At the edge of today's binding site sits a serine, in the Asp-Ser-Leu motif where acyl carrier proteins normally carry their phosphopantetheine arm. Our target is an acyl carrier protein from Paenibacillus.

Here is its sequence: MDIGNQVRMLMSVDGCGILQAGEIQDTRTLYDIGLDSLRFMELVILLEERFGIELPDDILEVEPETMVSDIIGAVEACLIKKREQSSYGLTGDEANG

And here is our starting design, a helical minibinder of 89 residues: SKEYQERMLNNFEEALKKDPEATLKKLKLALKNAIKFGMPKEQMEFLLNVYDIISKRAAKMKGLSPKTLKTIEEAKELKKELEKAVAEQ

Co-folded model of the target and the binder:
């Protein structure tokens, strides 16, 4: 299951939300899919546990226009950062640009 | 519902045991977001209740960092603001 599908599942009735996963589209806002500020913080807990990440404060200060895709992107960015932090800086890891 | 509320509280209590600062920061930001966006009165009241329970449990914990204690103080101010918003609905 790709990262986007896992995030949408956690936003659904199978996680902290009120909609089926198939109703959760990337361009919908968090409020449009029924995630109030408390359900959203539960989502953050679930995401951080699922992916072993810590989401940054600016994502946690969600705005009415915040979309499902913004959360997916934040998770992906944290996973990229986590992978880079485990690198040793050897010639093969940075594509030596 | 009561089952939803119990699940939510359990999740925050488990998170509090693992990382008090991160958990209290999430509750602080939940309060801030509720003030910014508004939310239904019932959900505001539940958020306030969750914060109250979790902050009281945190107060009984030993070894909280200065950062965690600062987060608690900042959340108290946001709690007061949200309580005003609830009273005005």
């Amino acid at each position: 299951m790709d990262i986007g599908n896992q995030v949408r599942m956690l936003m659904s009735v199978d996680g902290c939300g009120i909609l089926q996963a198939g109703e959760i589209q990337d361009t919908r806002t968090l409020y449009d899919i029924g995630l109030d500020s408390l359900r959203f913080m539960e989502l953050v807990i679930l995401l951080e546990e699922r992916f072993g990440i810590e989401l940054p404060d600016d994502i946690l200060e969600v705005e009415p226009e915040t979309m499902v895709s913004d959360i997916i992107g934040a998770v992906e960015a944290c996973l990229i950062k986590k992978r880079e932090q485990s690198s040793y800086g050897l010639t093969g890891d940075e594509a030596n640009g | 519902s009561k089952e939803y509320q119990e699940r939510m509280l359990n999740n925050f209590e488990e998170a509090l045991k693992k990382d008090p600062e991160a958990t209290l920061k999430k509750l602080k930001l939940a309060l801030k977001n509720a003030i910014k966006f508004g939310m239904p009165k019932e959900q505001m009241e539940f958020l306030l209740n969750v914060y109250d329970i979790i902050s009281k449990r945190a107060a009984k914990m030993k070894g909280l960092s200065p950062k965690t204690l600062k987060t608690i103080e900042e959340a108290k101010e946001l709690k007061k603001e949200l309580e005003k918003a609830v009273a005005e609905q």

Every structure and binding change we discuss is a computed prediction, with nothing observed at the bench. We compare each mutant with the best design so far, which we call the template.

## Mutant 1

We begin with K32Q, M39P and Q43I. The binder's Lys32 forms a salt bridge with the target's Glu61, while its Met39 and Gln43 graze the target's Asp36–Leu38 stretch. The predicted effect on affinity is strongly detrimental. The bridge goes and the new residues make only glancing contact, but we cannot single out a cause.

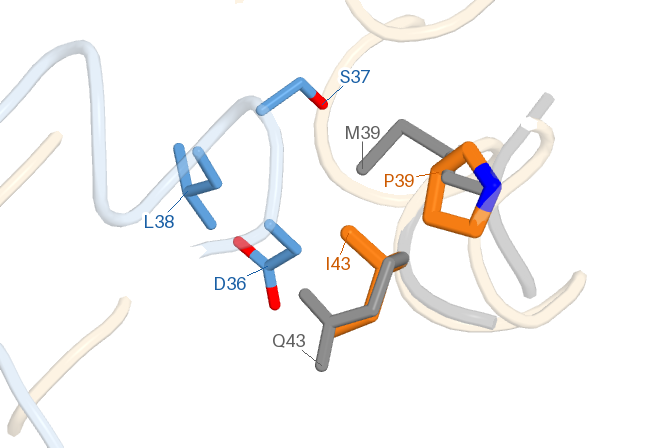
M39P and Q43I near the target's Asp36, Ser37 and Leu38, with old side chains gray, new ones orange and target residues blue. Each close-up shows one of several predicted models, with close polar atoms joined by dashes; the discussion ignores those that don't recur across predictions.

## Mutant 2

K32N alone replaces that same partner of the target's Glu61. Placed in the template, it leaves predicted binding about where it was. Asn32 makes no steady contact, so the bridge seems dispensable and probably does not explain the previous loss.

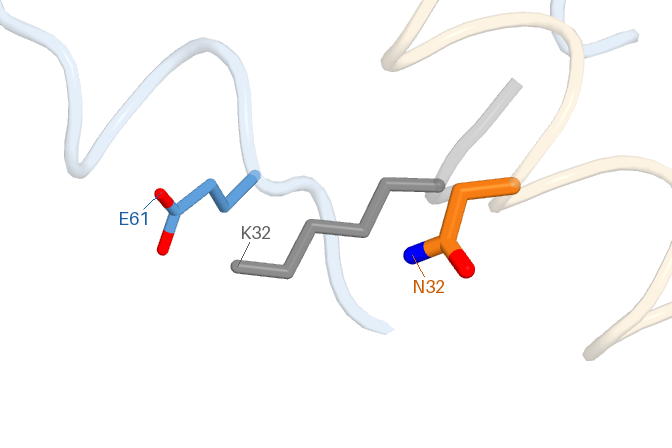
K32N beside the target's Glu61.

## Mutant 3

Next come R7E, K25L and A34L. The binder's Arg7 and Lys25 pair with the target's Glu42 and Asp57, while Ala34 has no steady partner. This variant is predicted to lose much affinity, and it cannot be placed reliably. Removing two positive charges from an acidic site may be responsible.

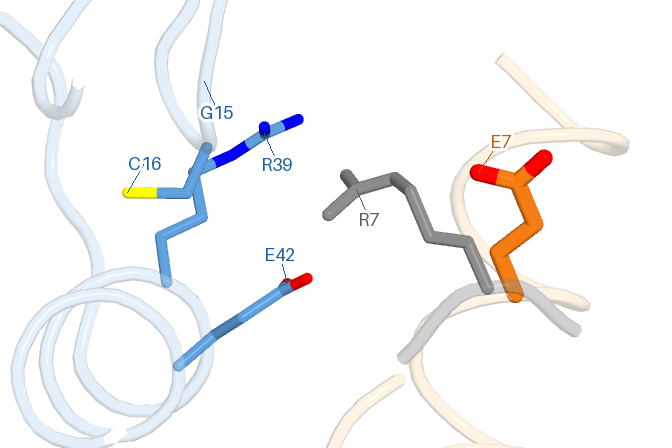
R7E with the target's Gly15, Cys16, Arg39 and Glu42.

## Mutant 4

Now take M8I and K26E. The binder's Met8 rests on the target's Leu38 and Glu42; Lys26 lies across its Met41, Val44 and Ile45 and pairs with Glu48. The computed effect is severely detrimental, with no dependable binding orientation. Plausibly, the new glutamate repels Glu48.

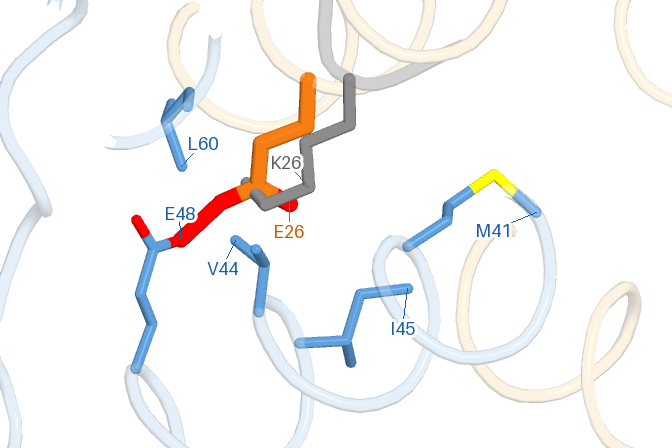
K26E with the target's Met41, Val44, Ile45, Glu48 and Leu60.

## Mutant 5

Y4L and F12L replace two binder rings, one against the target's Arg39, the other against its Met41 and Ile45. Together they shift predicted binding unfavorably. Both leucines keep those partners, though perhaps with less complete coverage.

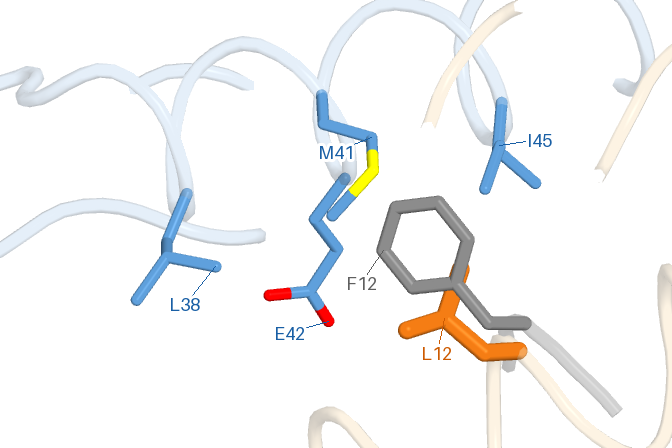
F12L with the target's Leu38, Met41, Glu42 and Ile45.

## Mutant 6

E14K and Q89S change binder residues with no steady target contact. This variant is predicted to gain affinity, and it becomes the template. Neither new residue engages the target, though the binder's Phe12 now reaches the target's Glu42, and Ala30 its Ser37. A more positive charge may suit this acidic protein, but the contacts offer no direct explanation.

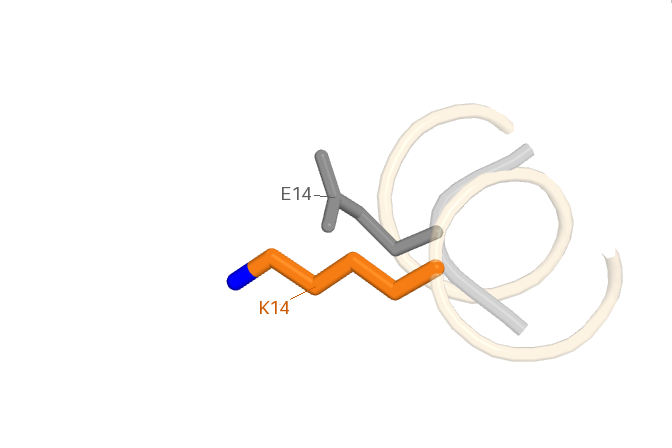
E14K, with no target residue close enough to draw.

## Mutant 7

Here R7E comes with A15G. The binder's Arg7 pairs with the target's Glu42, and Ala15 touches its Ile45. The expected effect on affinity is strongly detrimental. Glu7 only brushes Glu42, and Gly15 loses its contact. Charge repulsion and a glycine-loosened helix could both contribute.

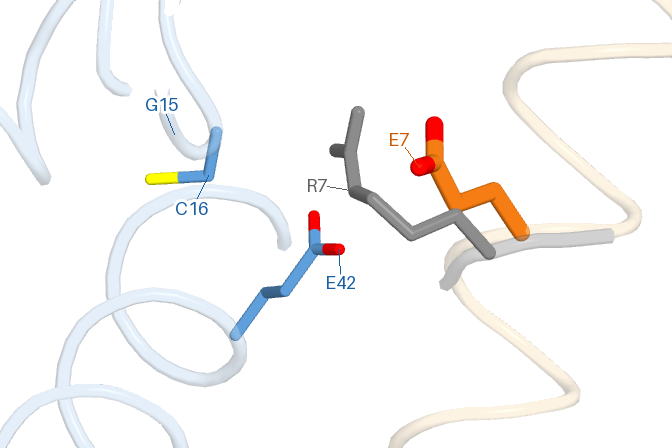
R7E with the target's Gly15, Cys16 and Glu42.

## Mutant 8

Consider Y4A, L29M and N49Y. The binder's Tyr4 leans on the target's Arg39, Leu29 meets its Leu60 and Glu61, and Asn49 has no steady partner. The trio shifts predicted binding favorably, and we carry all three forward. Met29 keeps the same partners, while Ala4 and Tyr49 have none. Flexible methionine may fit better, but credit cannot be assigned.

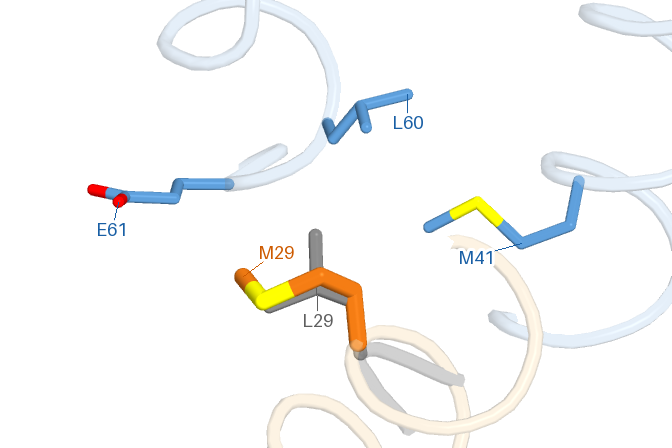
L29M with the target's Met41, Leu60 and Glu61.

## Mutant 9

M39A shortens a binder loop residue now resting on the target's Asp36. The variant should roughly keep the template's predicted affinity. That contact vanishes as the binder's Phe37 picks up the target's Val62, so it seems minor or easily offset.

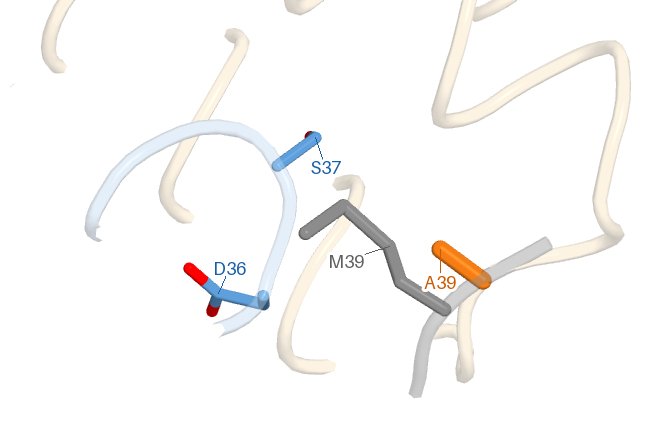
M39A near the target's Asp36 and Ser37.

## Mutant 10

K26S replaces the binder lysine spanning the target's Met41, Val44, Ile45 and Glu48. The modelled effect is a large loss of affinity. Serine reaches only Met41. This single mutation suggests that lysine does two jobs, covering a hydrophobic patch with its carbon chain and meeting an acid with its tip.

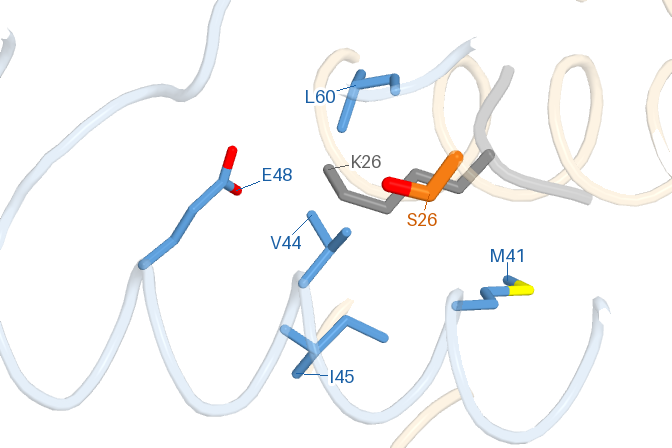
K26S with the target's Met41, Val44, Ile45, Glu48 and Leu60.

## Mutant 11

Now we have M8L, F12L and F46V. All three original binder residues touch the target's Leu38; Met8 also reaches Arg39 and Glu42, and Phe12 reaches Met41, Glu42 and Ile45. In the template, these mutations sharply weaken predicted binding. Leu8 swaps Arg39 for Met41, Val46 stays on Leu38, and Leu12 loses Leu38 and Glu42. The hydrophobic cluster probably fits less snugly.

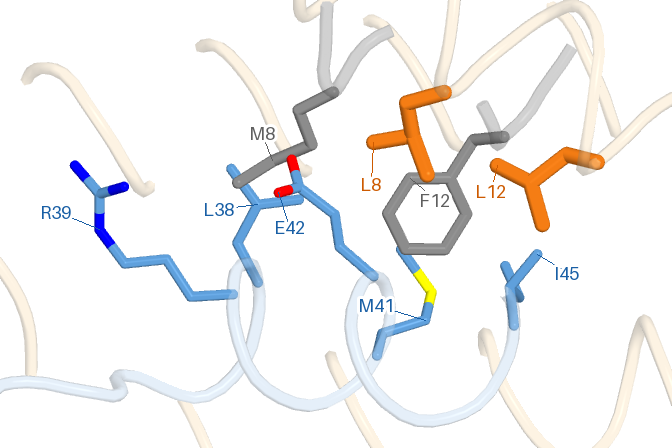
M8L and F12L with the target's Leu38, Arg39, Met41, Glu42 and Ile45.

## Mutant 12

M8I and F46V revisit two of the binder residues on the target's Leu38. This variant is expected to keep about the same affinity. Both replacements still touch Leu38. Their tolerance points toward F12L in mutant 11, although M8L remains possible, and toward K26E in mutant 4.

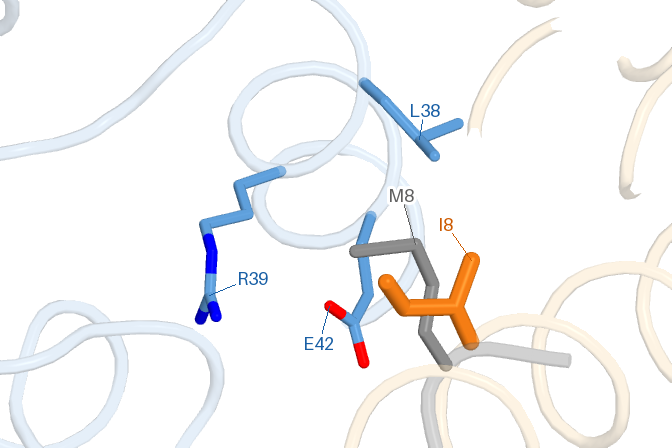
M8I with the target's Leu38, Arg39 and Glu42.

## Mutant 13

Next are R7L, N11W and F12Y. The binder's Arg7 now only skims the target, Asn11 hydrogen-bonds to the target's Glu42, and Phe12 covers the neighboring hydrophobic patch. The predicted effect is heavily detrimental, leaving the binder's position uncertain. Tryptophan may crowd the interface, or tyrosine may bury a hydroxyl awkwardly.

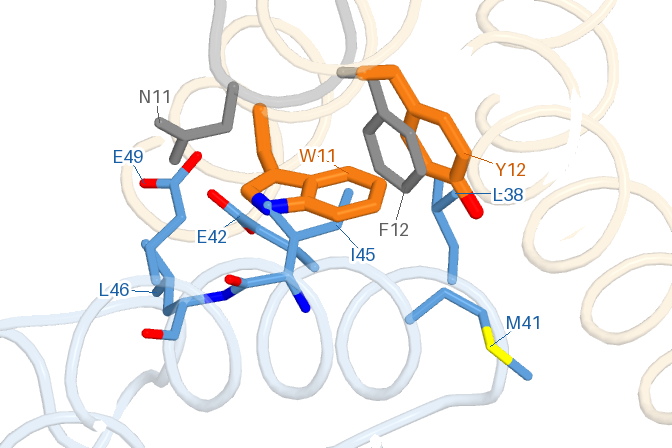
F12Y and N11W laid onto the template's pose, with the target's Leu38, Met41, Glu42, Ile45, Leu46 and Glu49.

## Mutant 14

With L27F and Q43K, we change a binder leucine grazing the target's Leu38 and a glutamine against its Asp36. The pair shifts predicted binding very unfavorably. Yet Phe27 gains the target's Met41, and Lys43 forms a salt bridge with Asp36. These contacts do not explain the loss; perhaps the ring strains the binder's own packing.

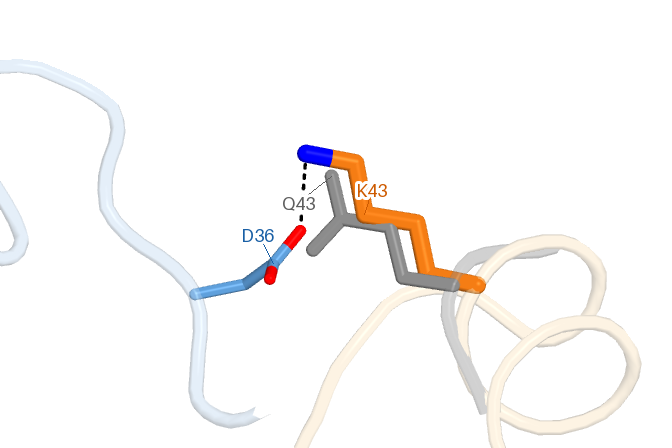
Q43K beside the target's Asp36.

## Mutant 15

N33K replaces a binder asparagine hydrogen-bonded to the backbone of the target's Leu60. The variant is predicted to gain affinity and becomes our template. Lys33 keeps that bond, adds another to the backbone of the target's Val62, and lies against its Ser37. Longer reach probably lets the amine serve both carbonyls.

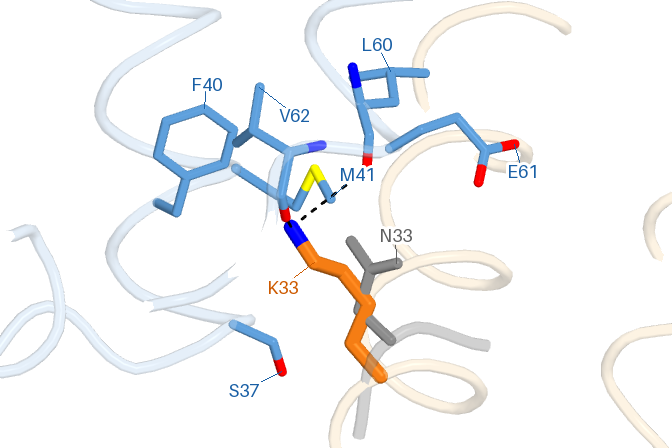
N33K with the target's Ser37, Phe40, Met41, Leu60, Glu61 and Val62.

## Mutant 16

A30V enlarges a binder residue that nestles against the target's Ser37 and makes a backbone hydrogen bond with it. The computed effect on affinity is strongly detrimental. Val30 touches the target's Met41 instead, and the binder's Lys33 also loses Ser37. A branched side chain seems too bulky for this close approach.

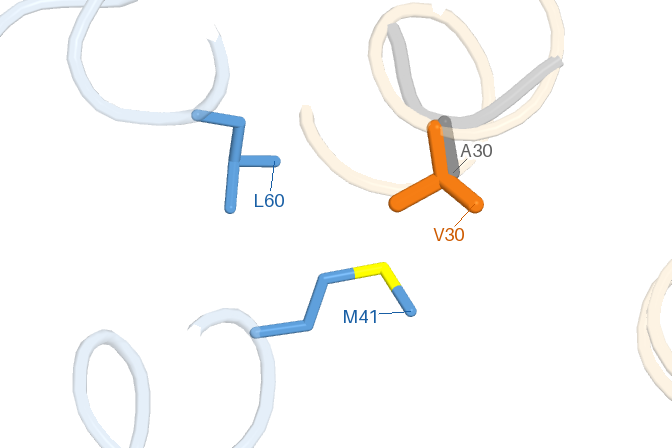
A30V near the target's Met41 and Leu60, with the old binder laid onto the new pose.

## Mutant 17

Take A15S, K26Q and Q43V. The binder's Ala15 touches the target's Ile45, Gln43 skims its Asp36, and Lys26 links the hydrophobic patch, now including Leu60, to Glu48. Together, the mutations greatly weaken predicted binding, and no reliable complex emerges. Glutamine cannot form the salt bridge, a likely contributor.

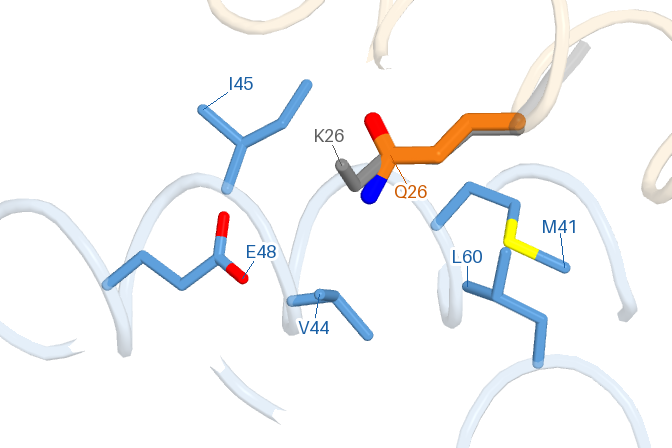
K26Q laid onto the template's pose, with the target's Met41, Val44, Ile45, Glu48 and Leu60.

## Mutant 18

M8N and K33I alter the binder's methionine on the target's Leu38, Arg39 and Glu42, and its lysine on Ser37 and the Leu60 and Val62 backbone. This variant is expected to lose affinity. Asn8 gives up Arg39 but hydrogen-bonds to Glu42, while Ile33 rests on Ser37, Glu61 and Val62. Losing the backbone bonds may outweigh those gains.

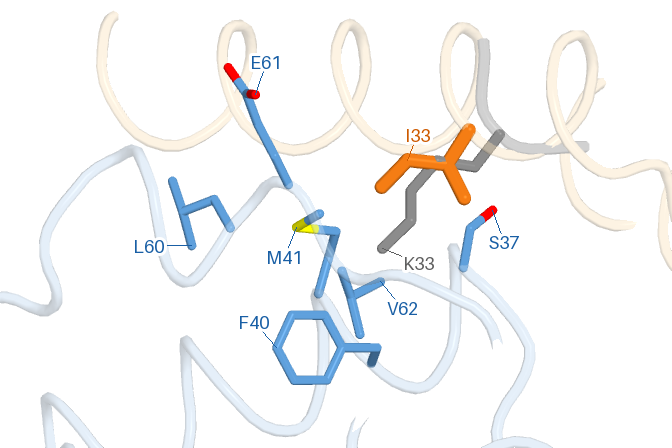
K33I with the target's Ser37, Phe40, Met41, Leu60, Glu61 and Val62.

## Mutant 19

M8F, F12A and K26M change three binder residues that together cover the target's helix from Leu38 to Glu48. The predicted effect is severely detrimental, with no trustworthy placement. Alanine probably leaves a gap and methionine lacks lysine's charge, but we cannot separate the three mutations.

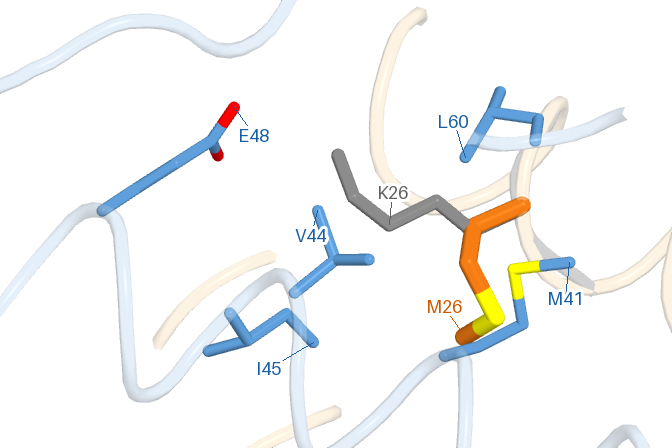
K26M laid onto the template's pose, with the target's Met41, Val44, Ile45, Glu48 and Leu60.

## What this target wants

Our best design is mutant 15, carrying Y4A, E14K, L29M, N33K, N49Y and Q89S. It is predicted to bind far better than the start, with a confidently modelled interface.

Here is its sequence: SKEAQERMLNNFEKALKKDPEATLKKLKMALKKAIKFGMPKEQMEFLLYVYDIISKRAAKMKGLSPKTLKTIEEAKELKKELEKAVAES

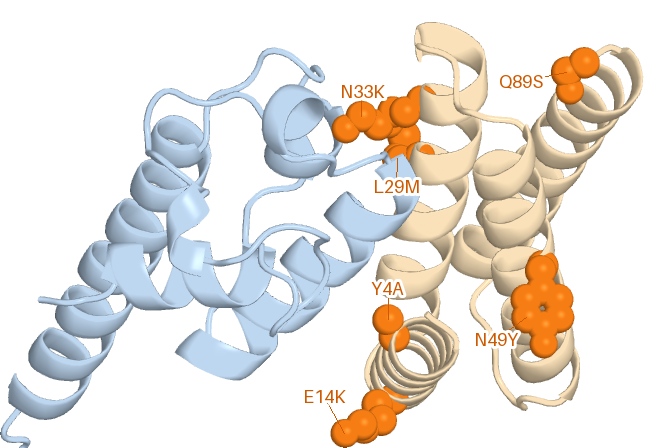
The final complex, target pale blue and binder pale orange, with side chains that differ from the start as orange spheres.

The predictions favor hydrophobic cover for the target's Leu38, Met41 and Ile45. Phenylalanine looks preferable at binder position 12, although it is never changed alone, while positions 8 and 46 tolerate isoleucine and valine together. In the final model, the binder's Asn11 also hydrogen-bonds to the target's Glu42, and Met29 covers its Met41 and Leu60.

The clearest preferences lie on the binder's second helix: lysine at 26 to cross the hydrophobic patch and reach the target's Glu48, a small alanine at 30 against its Ser37, and lysine at 33 for the backbone of its Leu60 and Val62. Binder positions 32 and 39 appear more forgiving.

The predictions argue against shortening or neutralizing position 26, adding bulk at 30 and, less certainly, placing an acid at 7 near the target's Glu42. A new salt bridge does not by itself promise better predicted binding; fit along the target's central hydrophobic patch seems to matter more.